Biochemist: The binder covers a mostly helical, largely hydrophobic surface of a MarR/EmrR family transcriptional regulator from Mycobacteriales.

The target is: MRRERASAFDSAVHQPVRLSILAILAGGTEVDFRYLISELGLSDGNLGRHLTTLHEAGLIHLKEGYNGSRTRTWISLTPQGETAFKREAELLKPIIAAAEQL

The starting minibinder, our initial parent, is: MSEQDLQLLAIFPYYTFRYLYRRDGEAAARRRVEEVVRRLGRDGVRRLFEAFGALLRRRGQAREHERELRRLERANFDAEALFEAFYYFDRRD

Predicted complex (target, then binder):
């Protein structure tokens, strides 16, 4: 269990789009699905797949609400998601890797 | 370079700055920006801020991006100038 959790954790976090999602959520506020689409420039399906991966890894909360006209999905970090973001942010690994690709 | 890598470069340093500023204050955020500049070098910071333009264009802030890029160019992409640019866009989210 510990080993499998660590492996799933690494896979879920070490992907540029998913790291970007964690970074956006790190402000502590909930954002909705449309906000992430706009910030990341992703298709609904692509974002949905990334959110599923993060949710299955325990890194985000997903909450559905209904406002009388439309279902909205709200996304926020779990405590584990914040820990994952802080670890990656301190290592600067994602930034260095991205800069080297340019 | 994959679109995913560009998105990481485009937003990760900015949102990390925002997180640290809000949680730990200006000094922590400034130290983070200084580390980013140190690790990436002037050319890396230019590429970072150019890639950041994709986010800002989606926000309707293309003019502001170009203005801040020119300010960064004048400052030779130093840490103070990058800090000021990130601070500007954080307050205008």
């Amino acid at each position: 269990m510990r080993r499998e959790r660590a492996s799933a954790f690494d896979s879920a976090v070490h992907q540029p789009v998913r790291l970007s999602i964690l970074a956006i959520l790190a402000g502590g506020t909930e954002v909705d699905f449309r906000y992430l689409i706009s910030e990341l420039g992703l298709s609904d399906g692509n974002l949905g797949r990334h959110l599923t991966t993060l949710h299955e890894a325990g890194l985000i909360h997903l909450k559905e609400g209904y406002n009388g006209s439309r279902t909205r999905t709200w996304i926020s970090l779990t405590p584990q998601g914040e820990t994952a973001f802080k670890r990656e942010a301190e290592l600067l690994k994602p930034i260095i890797a991205a800069a080297e690709q340019l | 370079m994959s679109e995913q890598d560009l998105q990481l470069l485009a937003i990760f340093p900015y949102y990390t700055f925002r997180y640290l500023y809000r949680r730990d204050g200006e000094a922590a955020a400034r130290r983070r920006v200084e580390e980013v500049v140190r690790r990436l070098g002037r050319d890396g910071v230019r590429r970072l801020f150019e890639a950041f333009g994709a986010l800002l264009r989606r926000r309707g802030q293309a003019r502001e991006h170009e203005r801040e890029l020119r300010r960064l160019e004048r400052a030779n992409f130093d840490a103070e100038a990058l800090f000021e640019a990130f601070y500007y866009f954080d307050r205008r989210d």

Structural biologist: Every structure and outcome here is computed; none comes from measurement. Mutations are always in the binder, and the parent is the best design so far.

Biochemist: Is predicted binding impaired by glutamine 4 to histidine with phenylalanine 12 to alanine?

Structural biologist: Yes, impaired. Both lie in helix 1. Gln4 only grazes target Val17, and histidine makes no lasting contact. Phe12 fills a hydrophobic patch including target Leu19, Ala23, Phe85 and Ile95; alanine just brushes Ala23, and the binder shifts. The lost ring probably matters more, though neither mutation is isolated.

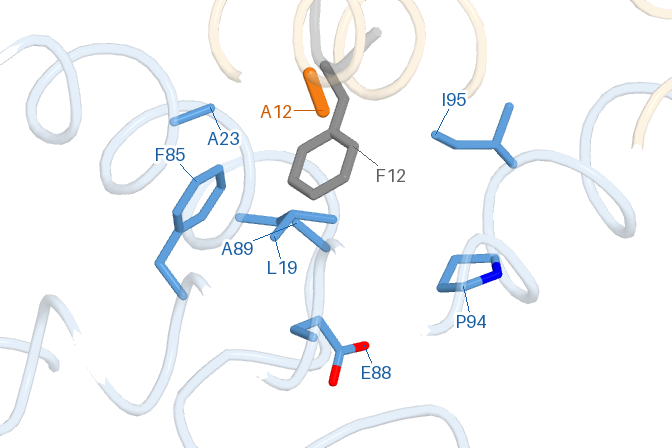
Phenylalanine 12 to alanine near target Leu19, Phe85 and Ile95, with the old side chain gray, the new orange and the target blue. These views use one predicted model apiece and draw its polar contacts as dashes; the text follows the consensus of the predictions, so the two can differ.

Biochemist: Should threonine 16 to alanine, in helix 1, bind worse than the parent?

Structural biologist: Yes, far worse, by prediction. Thr16 rests against target Phe85, and with the smaller alanine no reliable pose emerges.

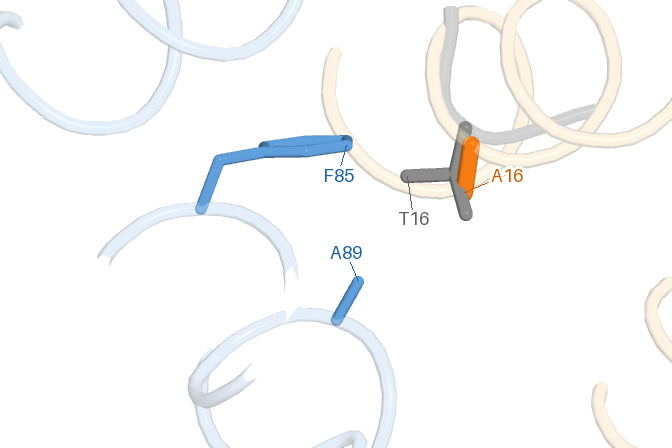
Threonine 16 to alanine, overlaid on the parent's pose, near target Phe85 and Ala89.

Biochemist: How is affinity expected to respond to tyrosine 15 to tryptophan with arginine 58 to serine?

Structural biologist: Very negatively, with no dependable pose. Tyr15, in helix 1, packs against target Ala23 and Ile24 and hydrogen-bonds to Tyr35 and Glu39. Arg58, in helix 3, hydrogen-bonds to the target backbone at Ser38 and Glu39. Either loss could be responsible.

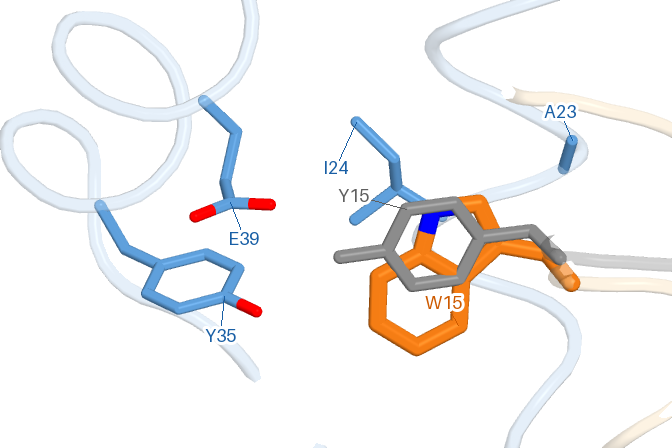
Tyrosine 15 to tryptophan, overlaid on the parent's pose, near target Ala23, Ile24, Tyr35 and Glu39.

Biochemist: Does arginine 58 to lysine tend to improve or spoil predicted binding?

Structural biologist: It spoils it badly, leaving the placement uncertain. Lysine keeps the charge, so those backbone bonds probably need arginine's longer reach and multiple hydrogen-bond donors.

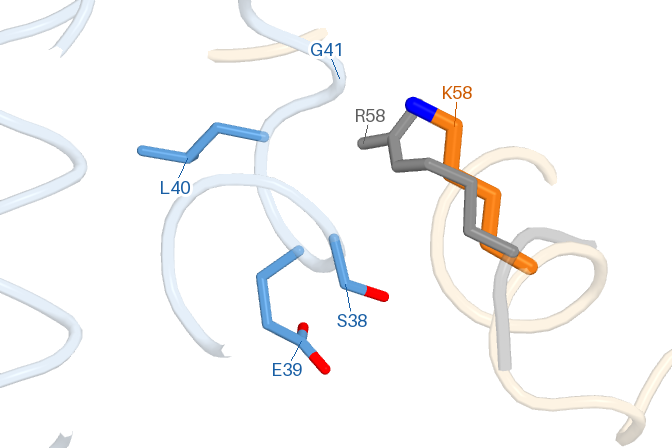
Arginine 58 to lysine near target Ser38, Glu39 and Gly41.

Biochemist: Does aspartate 5 to methionine with leucine 9 to isoleucine leave modelled binding intact?

Structural biologist: No, it greatly impairs it, and no convincing pose remains. In helix 1, Asp5 has no stable contact, while Leu9 meets target Ala98 and Leu102. Isoleucine's branching may fit poorly, but the mutations can't be separated.

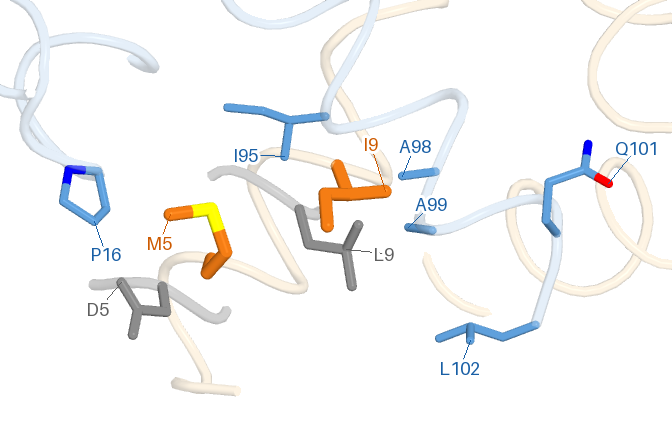
Aspartate 5 to methionine and leucine 9 to isoleucine near target Pro16, Ala98 and Leu102.

Biochemist: Is predicted binding hurt by leucine 9 to isoleucine with tyrosine 15 to alanine?

Structural biologist: Yes, severely, again without a trustworthy pose. Alanine lacks Tyr15's ring and hydroxyl, though isoleucine may share the blame.

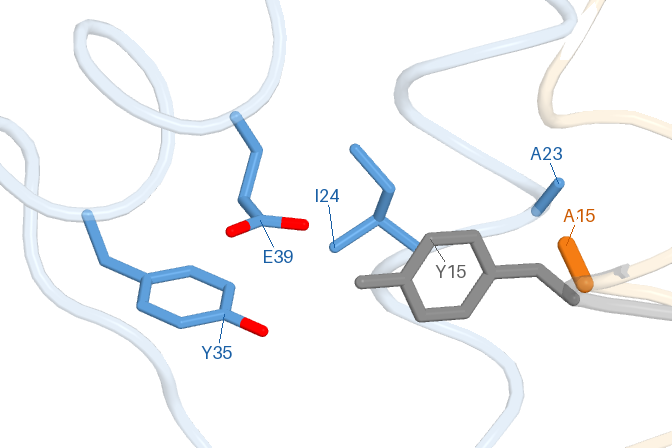
Tyrosine 15 to alanine, overlaid on the parent's pose, near target Ala23, Ile24, Tyr35 and Glu39.

Biochemist: Should aspartate 5 to isoleucine with tyrosine 15 to methionine bind worse than the parent?

Structural biologist: Yes, it's predicted to be far worse, with no settled placement. Methionine can't reproduce Tyr15's hydrogen bonds, and removing the charge at position 5 may also contribute.

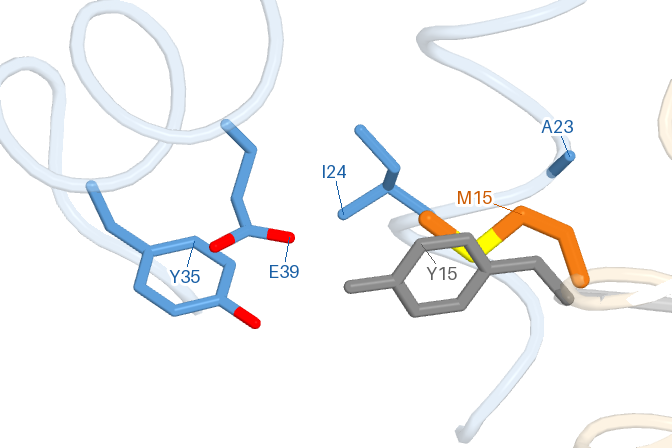
Tyrosine 15 to methionine, overlaid on the parent's pose, near target Ala23, Ile24, Tyr35 and Glu39.

Biochemist: Is the computed effect of arginine 32 to phenylalanine positive, negative or null?

Structural biologist: Strongly positive. Arg32, in helix 2, touches target Ala89 and Leu92 and hydrogen-bonds to Ala89's backbone. Phenylalanine keeps only the Leu92 contact, but this greasy spot plausibly prefers a ring to a charge. Binder Tyr19 also reaches target Gly27, while binder Leu9 leaves target Ala98. This design becomes the parent.

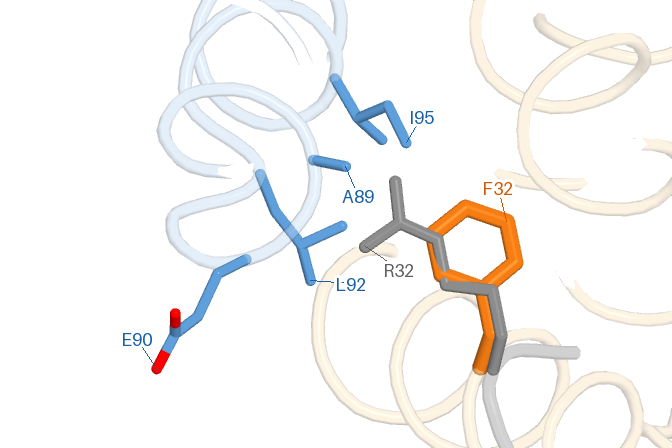
Arginine 32 to phenylalanine near target Ala89, Leu92 and Ile95.

Biochemist: Does tyrosine 14 to phenylalanine, in helix 1, improve or spoil predicted binding?

Structural biologist: It tends to spoil it. Neither residue touches the target steadily, and the small shifts elsewhere offer no clear explanation.

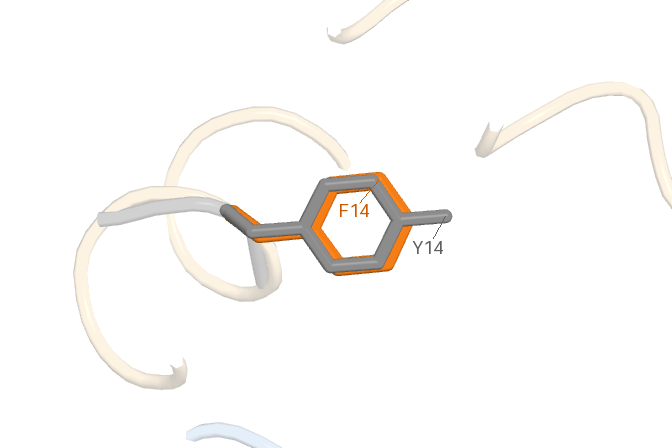
Tyrosine 14 to phenylalanine, with no target residue close enough to draw.

Biochemist: Does arginine 59 to lysine, in helix 3, leave modelled binding intact?

Structural biologist: Yes, essentially untouched. Both form a salt bridge with target Glu39, so positive charge seems sufficient here. The parent keeps arginine.

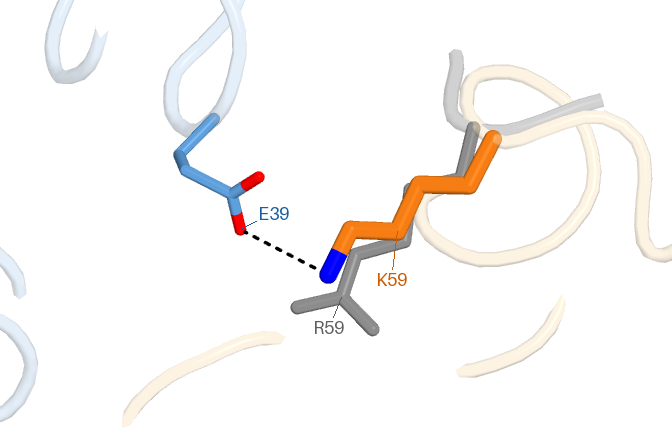
Arginine 59 to lysine near target Glu39.

Biochemist: With Phe32 in place, is predicted binding impaired by threonine 16 to alanine?

Structural biologist: Yes, impaired, though less than before. Alanine still meets target Phe85, but presumably fills the space less well.

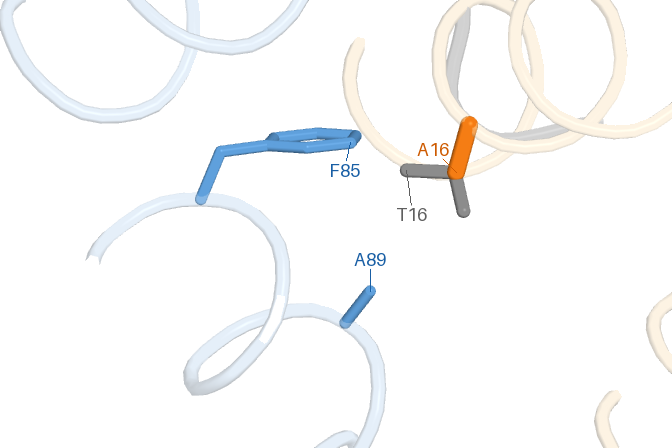
Threonine 16 to alanine near target Phe85 and Ala89.

Biochemist: Should tyrosine 15 to methionine alone bind worse than the parent?

Structural biologist: Yes, it's expected to be worse. Methionine preserves the packing against target Ala23 and Ile24 but loses the hydrogen bonds to Tyr35 and Glu39, suggesting that hydrophobic contact alone isn't enough.

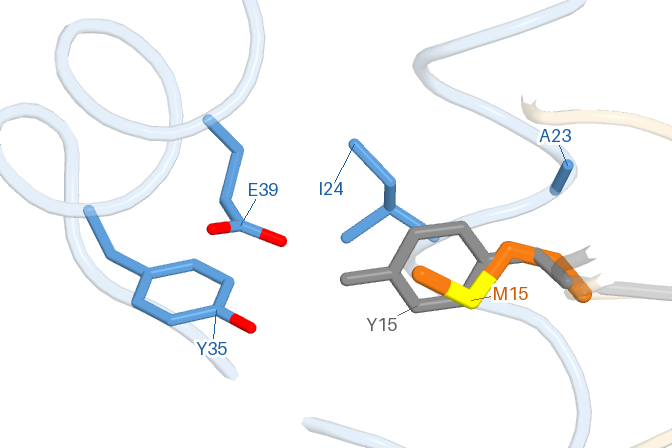
Tyrosine 15 to methionine near target Ala23, Ile24, Tyr35 and Glu39.

Biochemist: What is the computed effect of threonine 16 to alanine with asparagine 76 to aspartate?

Structural biologist: Negative. Ala16 only skims target Phe85 and Ala89, and loop position 76 makes no regular contact either way. That resembles the result with Ala16 alone.

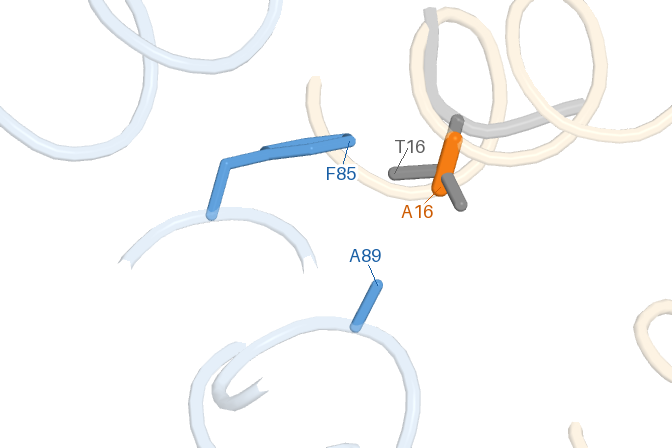
Threonine 16 to alanine near target Phe85 and Ala89.

Biochemist: Does tyrosine 19 to phenylalanine, in helix 1, improve or spoil predicted binding?

Structural biologist: It spoils it greatly. The ring still lies against target Ala26, Gly27 and Phe85, but the hydrogen bond to Glu82 disappears with the hydroxyl. Other contacts shift too, yet that bond is the likeliest cause.

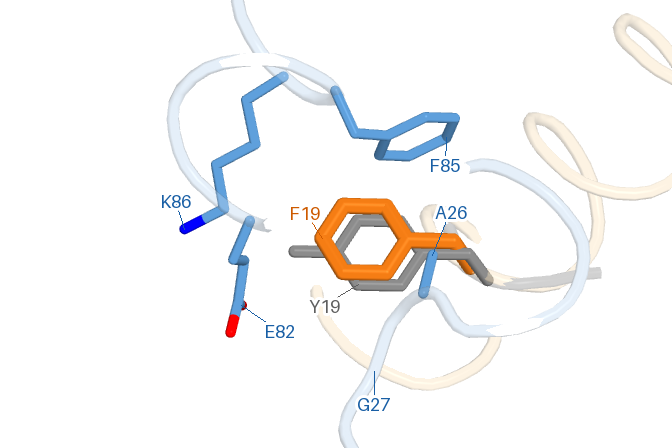
Tyrosine 19 to phenylalanine near target Ala26, Gly27, Glu82 and Phe85.

Biochemist: Does tyrosine 15 to glutamine with leucine 40 to valine leave modelled binding intact?

Structural biologist: No, it impairs it badly. Glutamine, though polar, makes neither of tyrosine's hydrogen bonds and retains only target Ala23. In helix 2, position 40 trades target Ile95 for Ala99. Earlier designs cast suspicion on position 15, but valine's share is unknown.

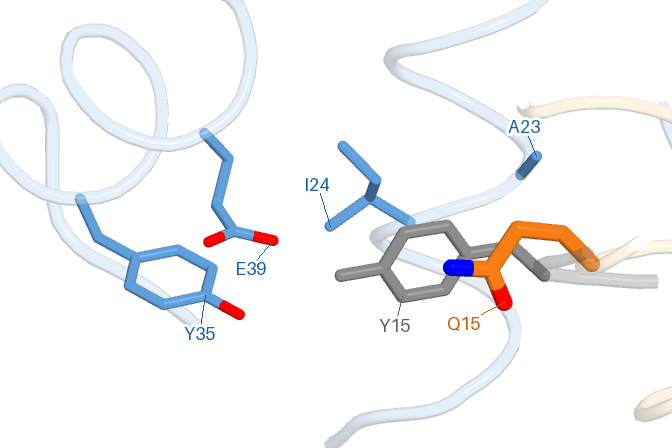
Tyrosine 15 to glutamine near target Ala23, Ile24, Tyr35 and Glu39.

Biochemist: Is predicted binding impaired by leucine 8 to alanine with leucine 40 to alanine?

Structural biologist: Not at all; it's enhanced. In helix 1, position 8 exchanges target Pro16 and Leu40 for Val17, keeping its backbone hydrogen bond to Ser20. Binder position 40 leaves target Ile95 and just grazes Ile96 and Ala99. Binder Met1 now meets target Pro16, and binder Gln4 touches target Leu42 and hydrogen-bonds to Asn46. Smaller side chains may let the binder settle differently, though neither mutation can claim the credit alone. Both are kept.

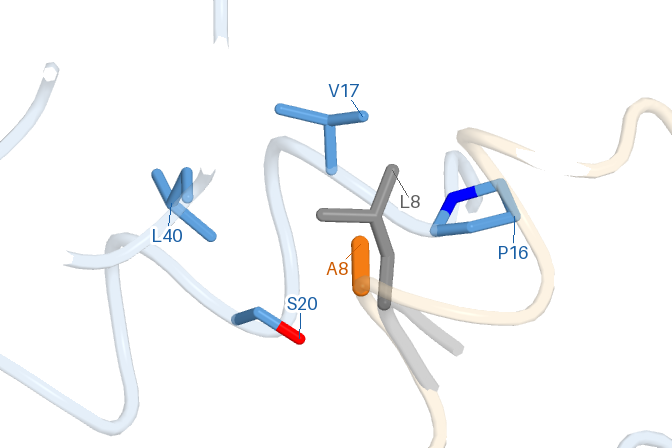
Leucine 8 to alanine near target Pro16, Val17, Ser20 and Leu40.

Biochemist: Which design is best overall?

Structural biologist: That one, combining Ala8, Phe32 and Ala40. It has a confidently modelled interface and is predicted to bind far better than the starting design.

Its sequence is: MSEQDLQALAIFPYYTFRYLYRRDGEAAARRFVEEVVRRAGRDGVRRLFEAFGALLRRRGQAREHERELRRLERANFDAEALFEAFYYFDRRD

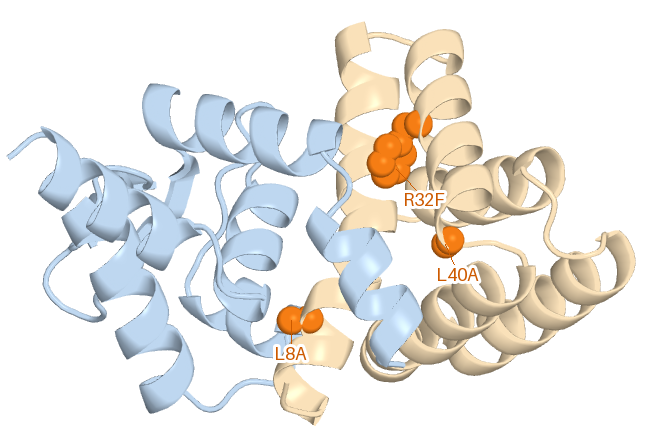
The final complex, with the target pale blue, the binder pale orange and side chains differing from the start as orange spheres.

Biochemist: So what does this target want from a binder?

Structural biologist: The predictions favor hydrophobic packing secured by specific hydrogen bonds. Binder helix 1 carries much of it: Phe12 in the patch around target Phe85 and Ile95, Thr16 against target Phe85, and tyrosines at 15 and 19 offering hydroxyls to target Glu39 and Glu82. In helix 2, they favor phenylalanine over arginine at 32, beside target Leu92. Helix 3 needs arginine at 58 for the target backbone, while either arginine or lysine serves at 59. Alanines at 8 and 40 help as a pair.

The predictions argue against shrinking positions 12 or 16, replacing Tyr15, or removing the hydroxyl from Tyr19 or even Tyr14. Changes at 5 and 9 fare badly too, though they appear only in double mutants.